# Mutating a nanobody against a bacterial HMA domain

The target is a bacterial protein containing a heavy-metal-associated (HMA) domain. The site spans a face of its strands, an adjoining loop and its partly helical C-terminal tail.

Target sequence: MTKYTLVVDGMMCGMCESHVNDAVRKAFPVKKVTSSHSRKQTVVVAEEPIDEARLRQVIDATGYTVQSVSCEPYEKKGLFSWGK

Starting nanobody: QVQLVETGGGLVQAGGSLRLSCVASGGTDGIERVGWFRQAPGKERDFVAGIDLILGDTYYQDSVKGRFTISRDNAKNTVYLQMNSLKPEDTAVYYCKARVQILPPGPRYEDVWGRGTLVTVSS

Predicted starting complex, target first:
């Protein structure tokens, strides 16, 4: 799985958050998407890697601005090694 | 900054039950994972149970499966550990740990520990 962390400017409330989440769900087969206007952040977890440029375009089309995209592996392996 | 406080520890007879609470305060929106660990006298701190707050998955050390249940109450910013069928070997100081995503620049993570709560299981 892959986790995308996006800095998104312009979200002002929960409706803005839902609008972004719905746009992402419509465009990509994601496992989870959440947005926070107070953190200026959208987090996307997907089984298969998705195109970052297209992800940016989908969110920008909602009327909000993606300022950055970060990508990292999201593996459950780290949970099993918590004891170290 | 995120702070964690454990409550619910105490003395209980073998076969009994306790519920531990890990109450989070501060920037709690960034908390992505919470785990319970325990340290018995003379031993290293060991993983007990964990919850992935993004996906909702839960994980247990083999020795506690079927006896312990980790859960969350987002409205209270609290993660629980329900401990049933307690055994003397469950005696330890129990700690909660949170992995917190730190905002820009880039994704960074910080691990935060609670101060611990003592659980004593008498035979």
């Amino acid at each position: 799985m892959t986790k995308y962390t996006l800095v998104v400017d312009g979200m002002m409330c929960g409706m803005c958050e839902s609008h972004v989440n719905d746009a992402v769900r419509k465009a990509f087969p994601v496992k989870k998407v959440t947005s926070s206007h107070s953190r200026k952040q959208t987090v996307v977890v997907a089984e298969e890697p998705i195109d970052e440029a297209r992800l940016r375009q989908v969110i920008d089309a909602t009327g909000y601005t993606v300022q950055s995209v970060s990508c990292e592996p999201y593996e459950k392996k780290g949970l099993f090694s918590w004891g170290k | 900054q995120v702070q964690l406080v454990e409550t619910g520890g105490g003395l209980v007879q073998a076969g009994g039950s306790l519920r531990l609470s890990c109450v989070a305060s501060g920037g709690t929106d960034g908390i992505e994972r919470v785990g319970w660990f325990r340290q018995a006298p003379g031993k290293e701190r060991d993983f007990v149970a964990g919850i992935d707050l993004i996906l909702g998955d839960t994980y247990y050390q083999d020795s506690v499966k079927g006896r312990f249940t980790i859960s969350r109450d987002n409205a209270k910013n609290t993660v629980y550990l329900q401990m049933n069928s307690l055994k003397p070997e469950d005696t330890a100081v129990y700690y909660c740990k949170a992995r917190v995503q730190i905002l820009p620049p880039g994704p960074r993570y910080e691990d935060v520990w609670g101060r611990g709560t003592l659980v004593t299981v008498s035979s």

Numbering runs sequentially along each chain, without an antibody scheme. Nothing here is tested at the bench: every structure and every effect on binding is a model's prediction. Each variant is compared with the parent sequence, the best design up to that point.

## D57W, R99L and P105A

Together, D57W, R99L and P105A yield a binder predicted to grip the target more firmly than the starting design. In CDR2, D57 forms a salt bridge with target K76, whereas tryptophan spreads across target M1, Y74, E75 and K76. The CDR3 positions 99 and 105 make no lasting contact before or after. The broad ring is the likeliest contributor, though its effect is not isolated. All three mutations enter the parent sequence.

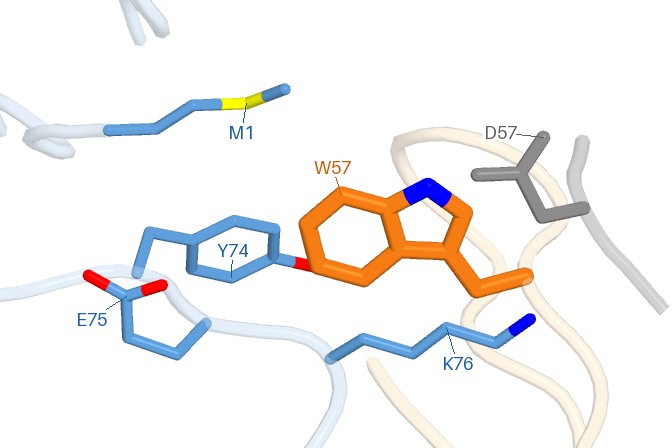
D57W beside target M1, Y74, E75 and K76, with the old side chain gray, the new one orange and target residues blue. Here and below, any dashes link polar atoms that lie close in one sampled model; only those that persist from model to model count as bonds in the text.

## R33E, K97G and A98E

With R33E, K97G and A98E, the binder is expected to grip worse. In CDR1, E33 gains a salt bridge to target K77 but gives up arginine's contact with target L79. In CDR3, E98 pairs with target R39, while G97 loses lysine's contact with target W82. The pose shifts, and the new charge pairs apparently fail to repay the lost packing. The parent sequence stays.

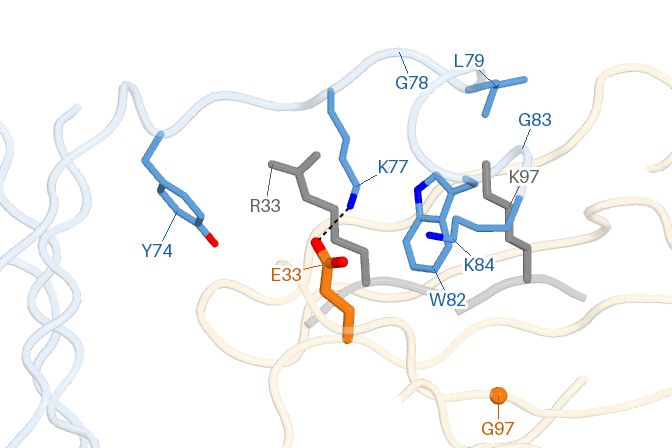
R33E and K97G near target K77, L79 and W82.

## G30P, G35Q and K97R

The G30P, G35Q and K97R variant is predicted to bind far less strongly, and cannot be placed reliably on the target. In the parent sequence, G30 grazes target R39, G35 grazes target W82, and K97 rests against that same tryptophan. Proline may strain CDR1, or the larger side chains may crowd W82, but the cause is unresolved. None is kept.

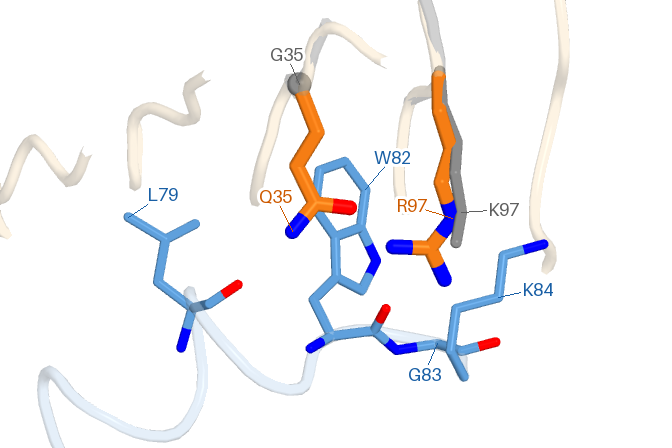
K97R and G35Q laid onto the parent's pose, near target L79, W82 and G83.

## G30Q

When G30Q is applied, binding is expected to persist about unchanged. Glutamine lies against target R39, which glycine only brushes. Contact with a long, flexible arginine may simply be worth little, and G30 stays.

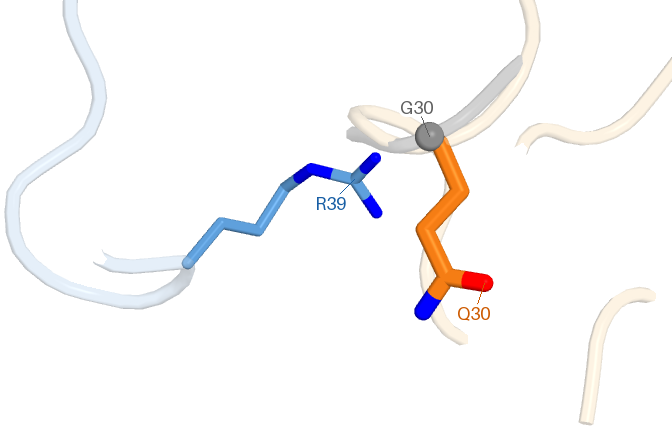
G30Q beside target R39.

## L99F

If the binder acquires L99F, the complex is predicted to be about as stable as before. Neither side chain holds a steady contact. Elsewhere, the binder's framework gains contacts with target K84 while contacts with target L79, F80 and W82 slip, an apparently even trade. L99 is retained.

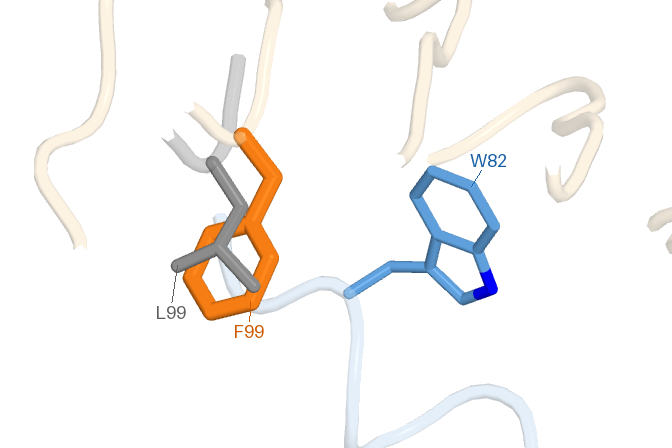
L99F near target W82.

## L103I

As for L103I, predicted binding is essentially unaffected. Leucine in CDR3 leans on target R39, while isoleucine has no stable partner, and binder Y109 loses its packing against target E72. The leucine contact therefore looks dispensable, but the parent sequence is unchanged.

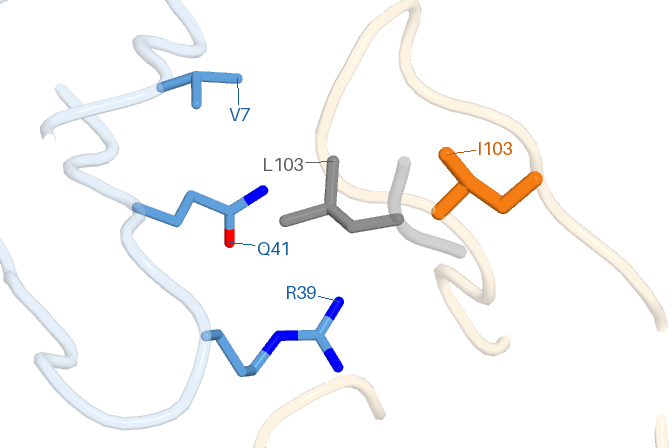
L103I near target V7, R39 and Q41.

## I54D

I54D yields a binder predicted to grip far less firmly than the parent sequence. In CDR2, isoleucine nestles among target K3, K32 and Y74. Aspartate makes a salt bridge and a backbone hydrogen bond with K32 but abandons the other two, and binder Q101 loses its hydrogen bond to target Q41. Lysines have long hydrocarbon stems, so a patch rich in them can still prefer a nonpolar partner, as this one seems to. I54 stays.

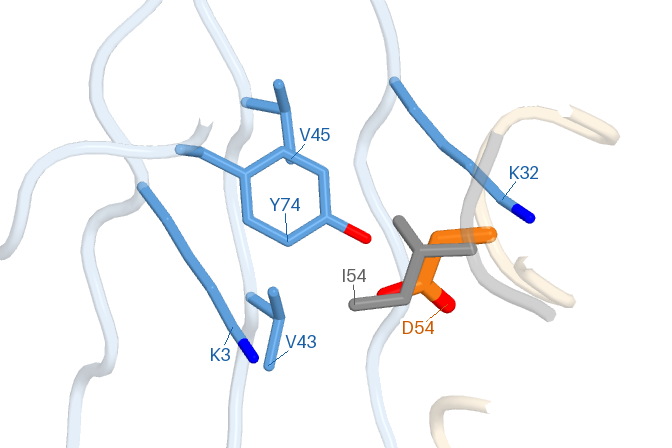
I54D among target K3, K32 and Y74.

## D29Q, K97F and L99I

With D29Q, K97F and L99I, the modelled grip is about the same. In CDR1, Q29 exchanges contact with target R39 for hydrogen bonds to target S36 and S38. F97 lies against target W82 as lysine does, and position 99 still has no steady partner. Gains and losses along the target's tail appear to balance, and the mutations are not adopted.

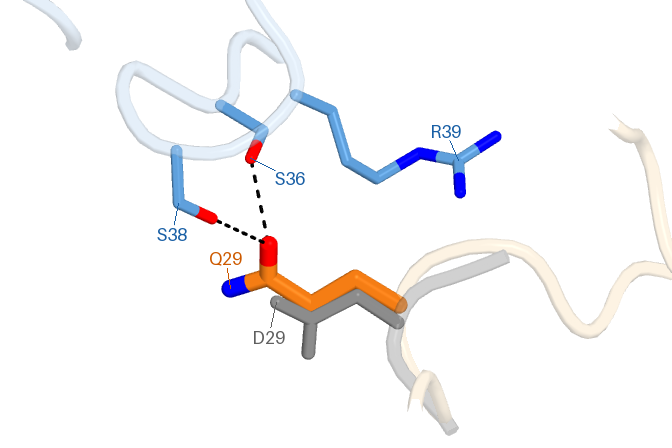
D29Q beside target S36, S38 and R39.

## G50R, Y59L and R108K

The G50R, Y59L and R108K variant is expected to bind much less strongly, with no trustworthy placement on the target. Of the original residues, only Y59 in CDR2 has a steady contact, with target F80. Losing that aromatic pairing or forcing arginine into a glycine's space could be responsible. The parent sequence stands.

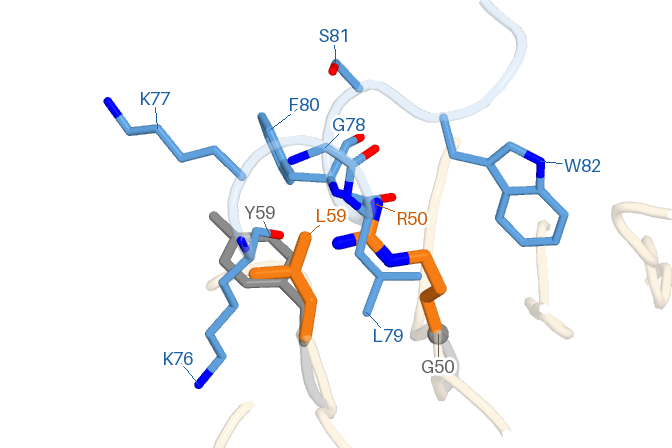
Y59L and G50R laid onto the parent's pose, near target L79, F80 and W82.

## L55E

When L55E is applied, modelled binding weakens sharply. Leucine in CDR2 fits against target M1, V45 and Y74, and glutamate keeps only M1. Binder I54 also loses target K3, and binder Q101 swaps its hydrogen bond from target Q41 to K3. A carboxylate is costly to strip of water and seems ill suited to this hydrophobic patch. L55 is retained.

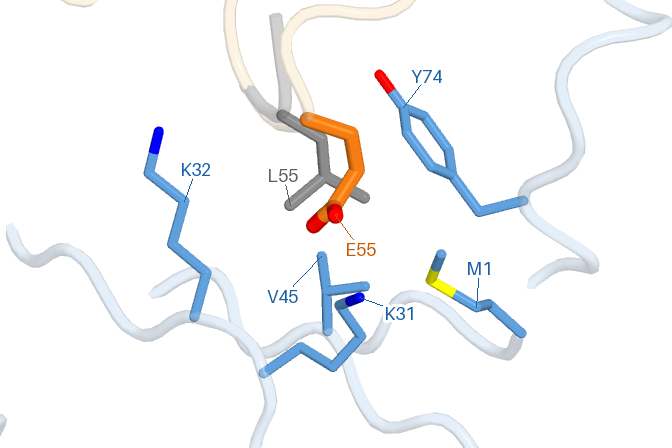
L55E near target M1, V45 and Y74.

## L55S

If the binder acquires L55S, the complex is predicted to be far less stable. Serine merely skims target M1 and K31, and although binder I54 picks up target V45, it loses K3. Since a small neutral residue also fares badly, the patch probably needs leucine's nonpolar bulk. Leucine again stays.

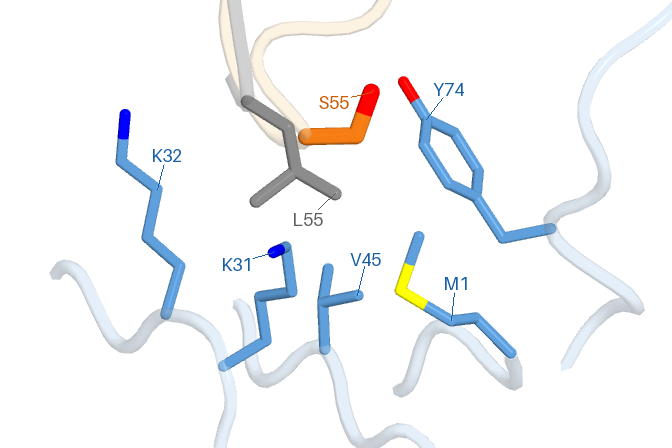
L55S near target M1, K31, V45 and Y74.

## R33Q, D52I and R108A

As for R33Q, D52I and R108A, predicted binding suffers. Q33 keeps target W82 but lets go of L79. In CDR2, I52 reaches target L79 at the cost of aspartate's hydrogen bond and packing with target Y74. Position 108 has no lasting contact either way. The lost hydrogen bond is a plausible cause, though not an isolated one. The variant is set aside.

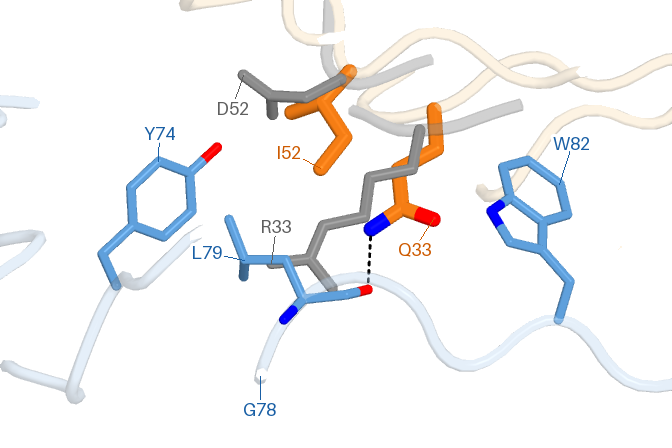
R33Q and D52I near target Y74, L79 and W82.

## L103S

L103S yields a binder predicted to grip more firmly than the parent sequence. Serine only grazes target R39 and Q41, but its neighbors gain. Binder P104 settles against target Q41 with a backbone hydrogen bond, and binder A105 makes another to target S70. A small polar residue may let CDR3 approach the strands in a way that neither leucine nor isoleucine allows. S103 joins the parent sequence.

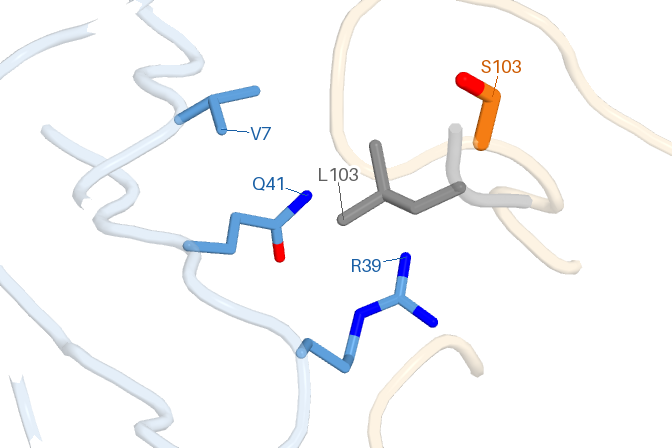
L103S near target V7, R39 and Q41.

## V34M

With V34M, the binder is expected to grip better. Both side chains at this CDR1 position hardly reach target W82, so direct contact does not explain the gain. Binder R33 now meets target G78, and framework F47 meets target G83, suggesting that methionine subtly repositions the surface facing the tail. M34 is carried forward.

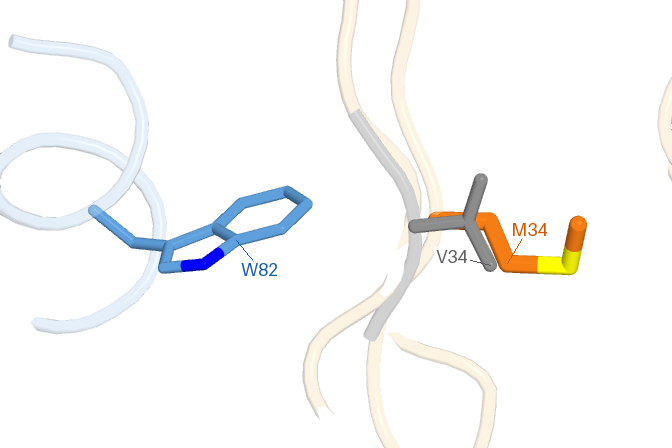
V34M near target W82.

## G35L, K97I and Q101Y

The G35L, K97I and Q101Y variant is predicted to bind less strongly. L35 gains contact with target F80 and W82, but I97 loses lysine's packing and its hydrogen bond to the W82 backbone. In CDR3, Y101 reaches target T5 and keeps a backbone bond to R39, yet forfeits glutamine's side-chain hydrogen bonds to R39 and Q41. Added hydrophobic contact seems a poor substitute for these polar links, and none of the mutations is kept.

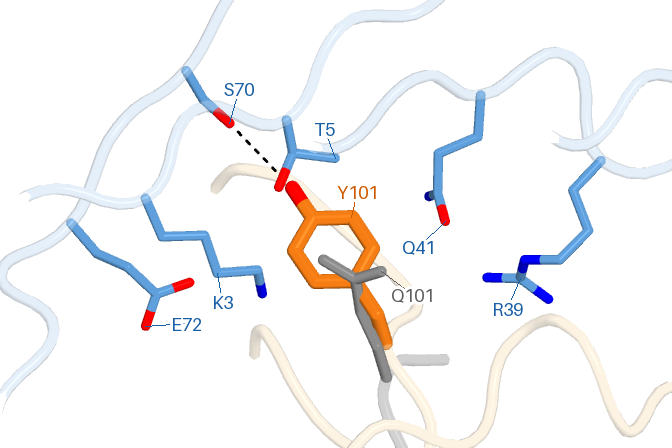
Q101Y near target T5, R39 and Q41.

## D52W

When D52W is applied, binding is expected to weaken greatly. Tryptophan touches target Y74, E75, K76 and L79, but aspartate's hydrogen bond to Y74 disappears. Framework F37 and F47 also lose target G83, and binder Q101 loses a hydrogen bond to target R39. As with isoleucine earlier, a nonpolar replacement appears unable to do the job of the small hydrogen-bond acceptor. D52 stays.

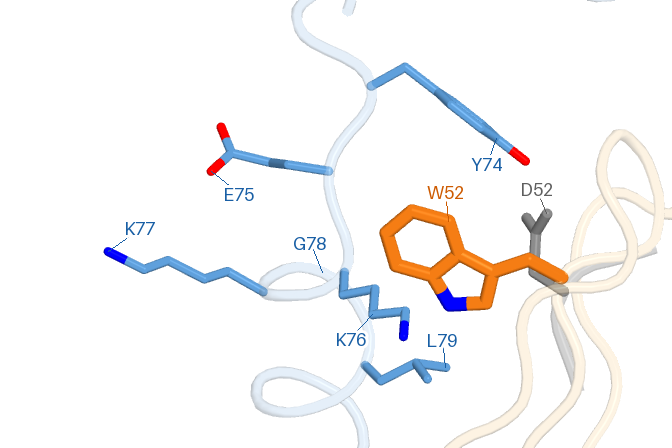
D52W beside target Y74, E75, K76 and L79.

## W57D, P104R and A105P

If the binder acquires W57D, P104R and A105P, the complex is predicted to be much less stable. D57 only brushes target K76, giving up tryptophan's broad footprint. R104 loses proline's hold on target Q41, and P105, which has no amide hydrogen, loses the backbone bond to target S70. CDR2 and CDR3 both give ground, so the blame cannot be divided. The parent sequence is retained.

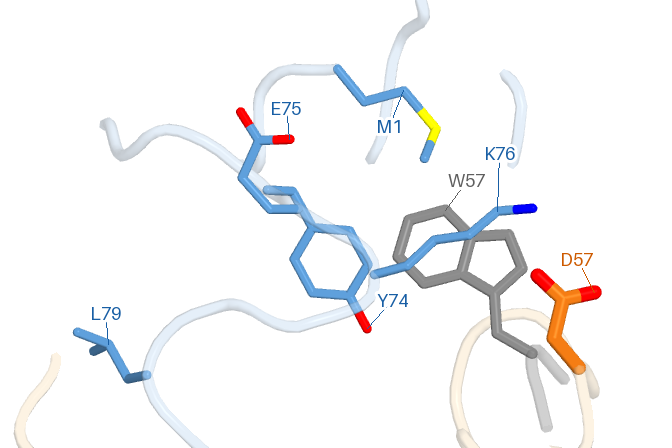
W57D near target M1, Y74, E75 and K76.

## G50E, Y59T and A105N

As for G50E, Y59T and A105N, predicted binding suffers badly. E50 reaches target W82, but T59 loses tyrosine's contacts with target L79 and F80, and N105 loses the backbone bond to target S70. The pose shifts, and binder R33 parts from target G78 and L79. Polar replacements probably suit the hydrophobic tail poorly, though no mutation is tested alone. None is adopted.

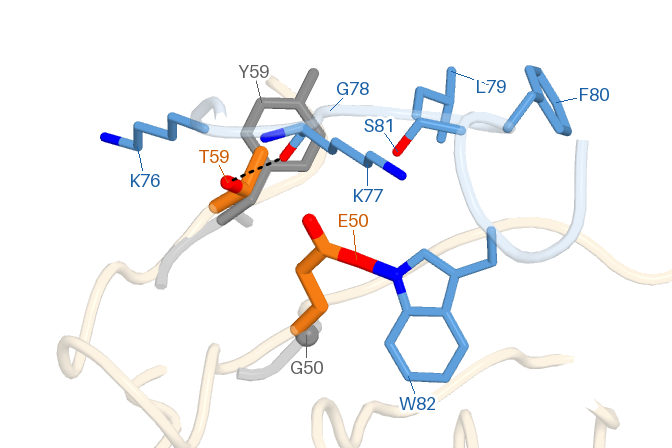
Y59T and G50E near target L79, F80 and W82.

## G30Q in the updated parent sequence

G30Q now yields a binder predicted to grip about as firmly as the parent sequence. Glutamine again rests on target R39, while binder L55 loses target V45. The added contact brings no clear benefit in either background, so glycine stays.

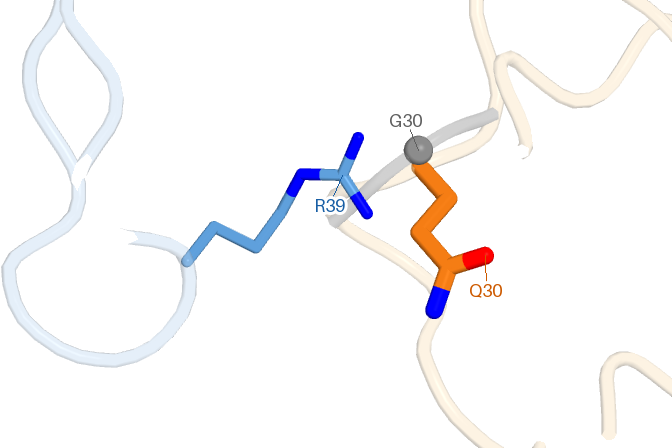
G30Q next to target R39.

## The resulting design

The best design carries V34M, D57W, R99L, L103S and P105A. It is predicted to bind far better than the starting nanobody, although its modelled interface is only moderately certain.

Final sequence: QVQLVETGGGLVQAGGSLRLSCVASGGTDGIERMGWFRQAPGKERDFVAGIDLILGWTYYQDSVKGRFTISRDNAKNTVYLQMNSLKPEDTAVYYCKALVQISPAGPRYEDVWGRGTLVTVSS

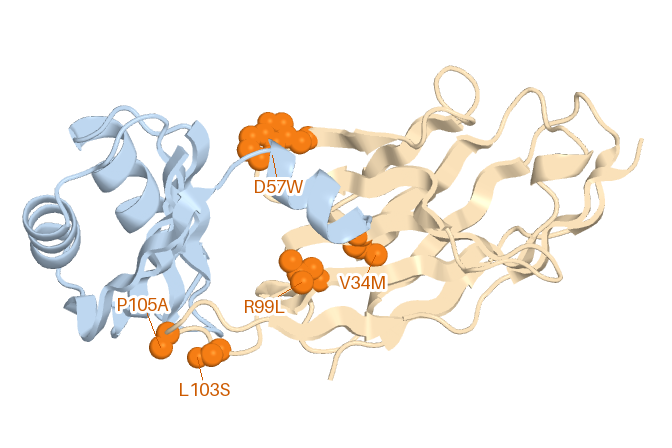
The whole final complex, with the target pale blue, the binder pale orange and side chains that differ from the start as orange spheres.

## What this target wants from a binder

The predictions favor a CDR2 that surrounds target Y74. Binder positions 54 and 55 need nonpolar bulk against target K3, K32, M1 and V45, and position 52 does best with an aspartate that hydrogen bonds to Y74. Single mutations support all three. Tryptophan at 57 also appears helpful, though it changes only in combinations.

Along the target's tail, from G78 to G83, the favored binder offers the long side chains of R33 and K97 and the aromatic rings of F37, F47 and Y59, with M34 apparently helping indirectly. Glycines at 35 and 50 seem safest, since every combination that enlarges either is predicted to bind worse.

In CDR3, the predictions favor glutamine at 101 for hydrogen bonds to target R39 and Q41, and serine at 103, which seems to let the backbone of P104 and A105 bond to target Q41 and S70. Binder positions 30 and 99 tolerate some change without a clear gain.

Above all, the predictions argue against charged or small polar residues in CDR2's hydrophobic patch, and against trading established packing or hydrogen bonds for a new salt bridge or a larger side chain.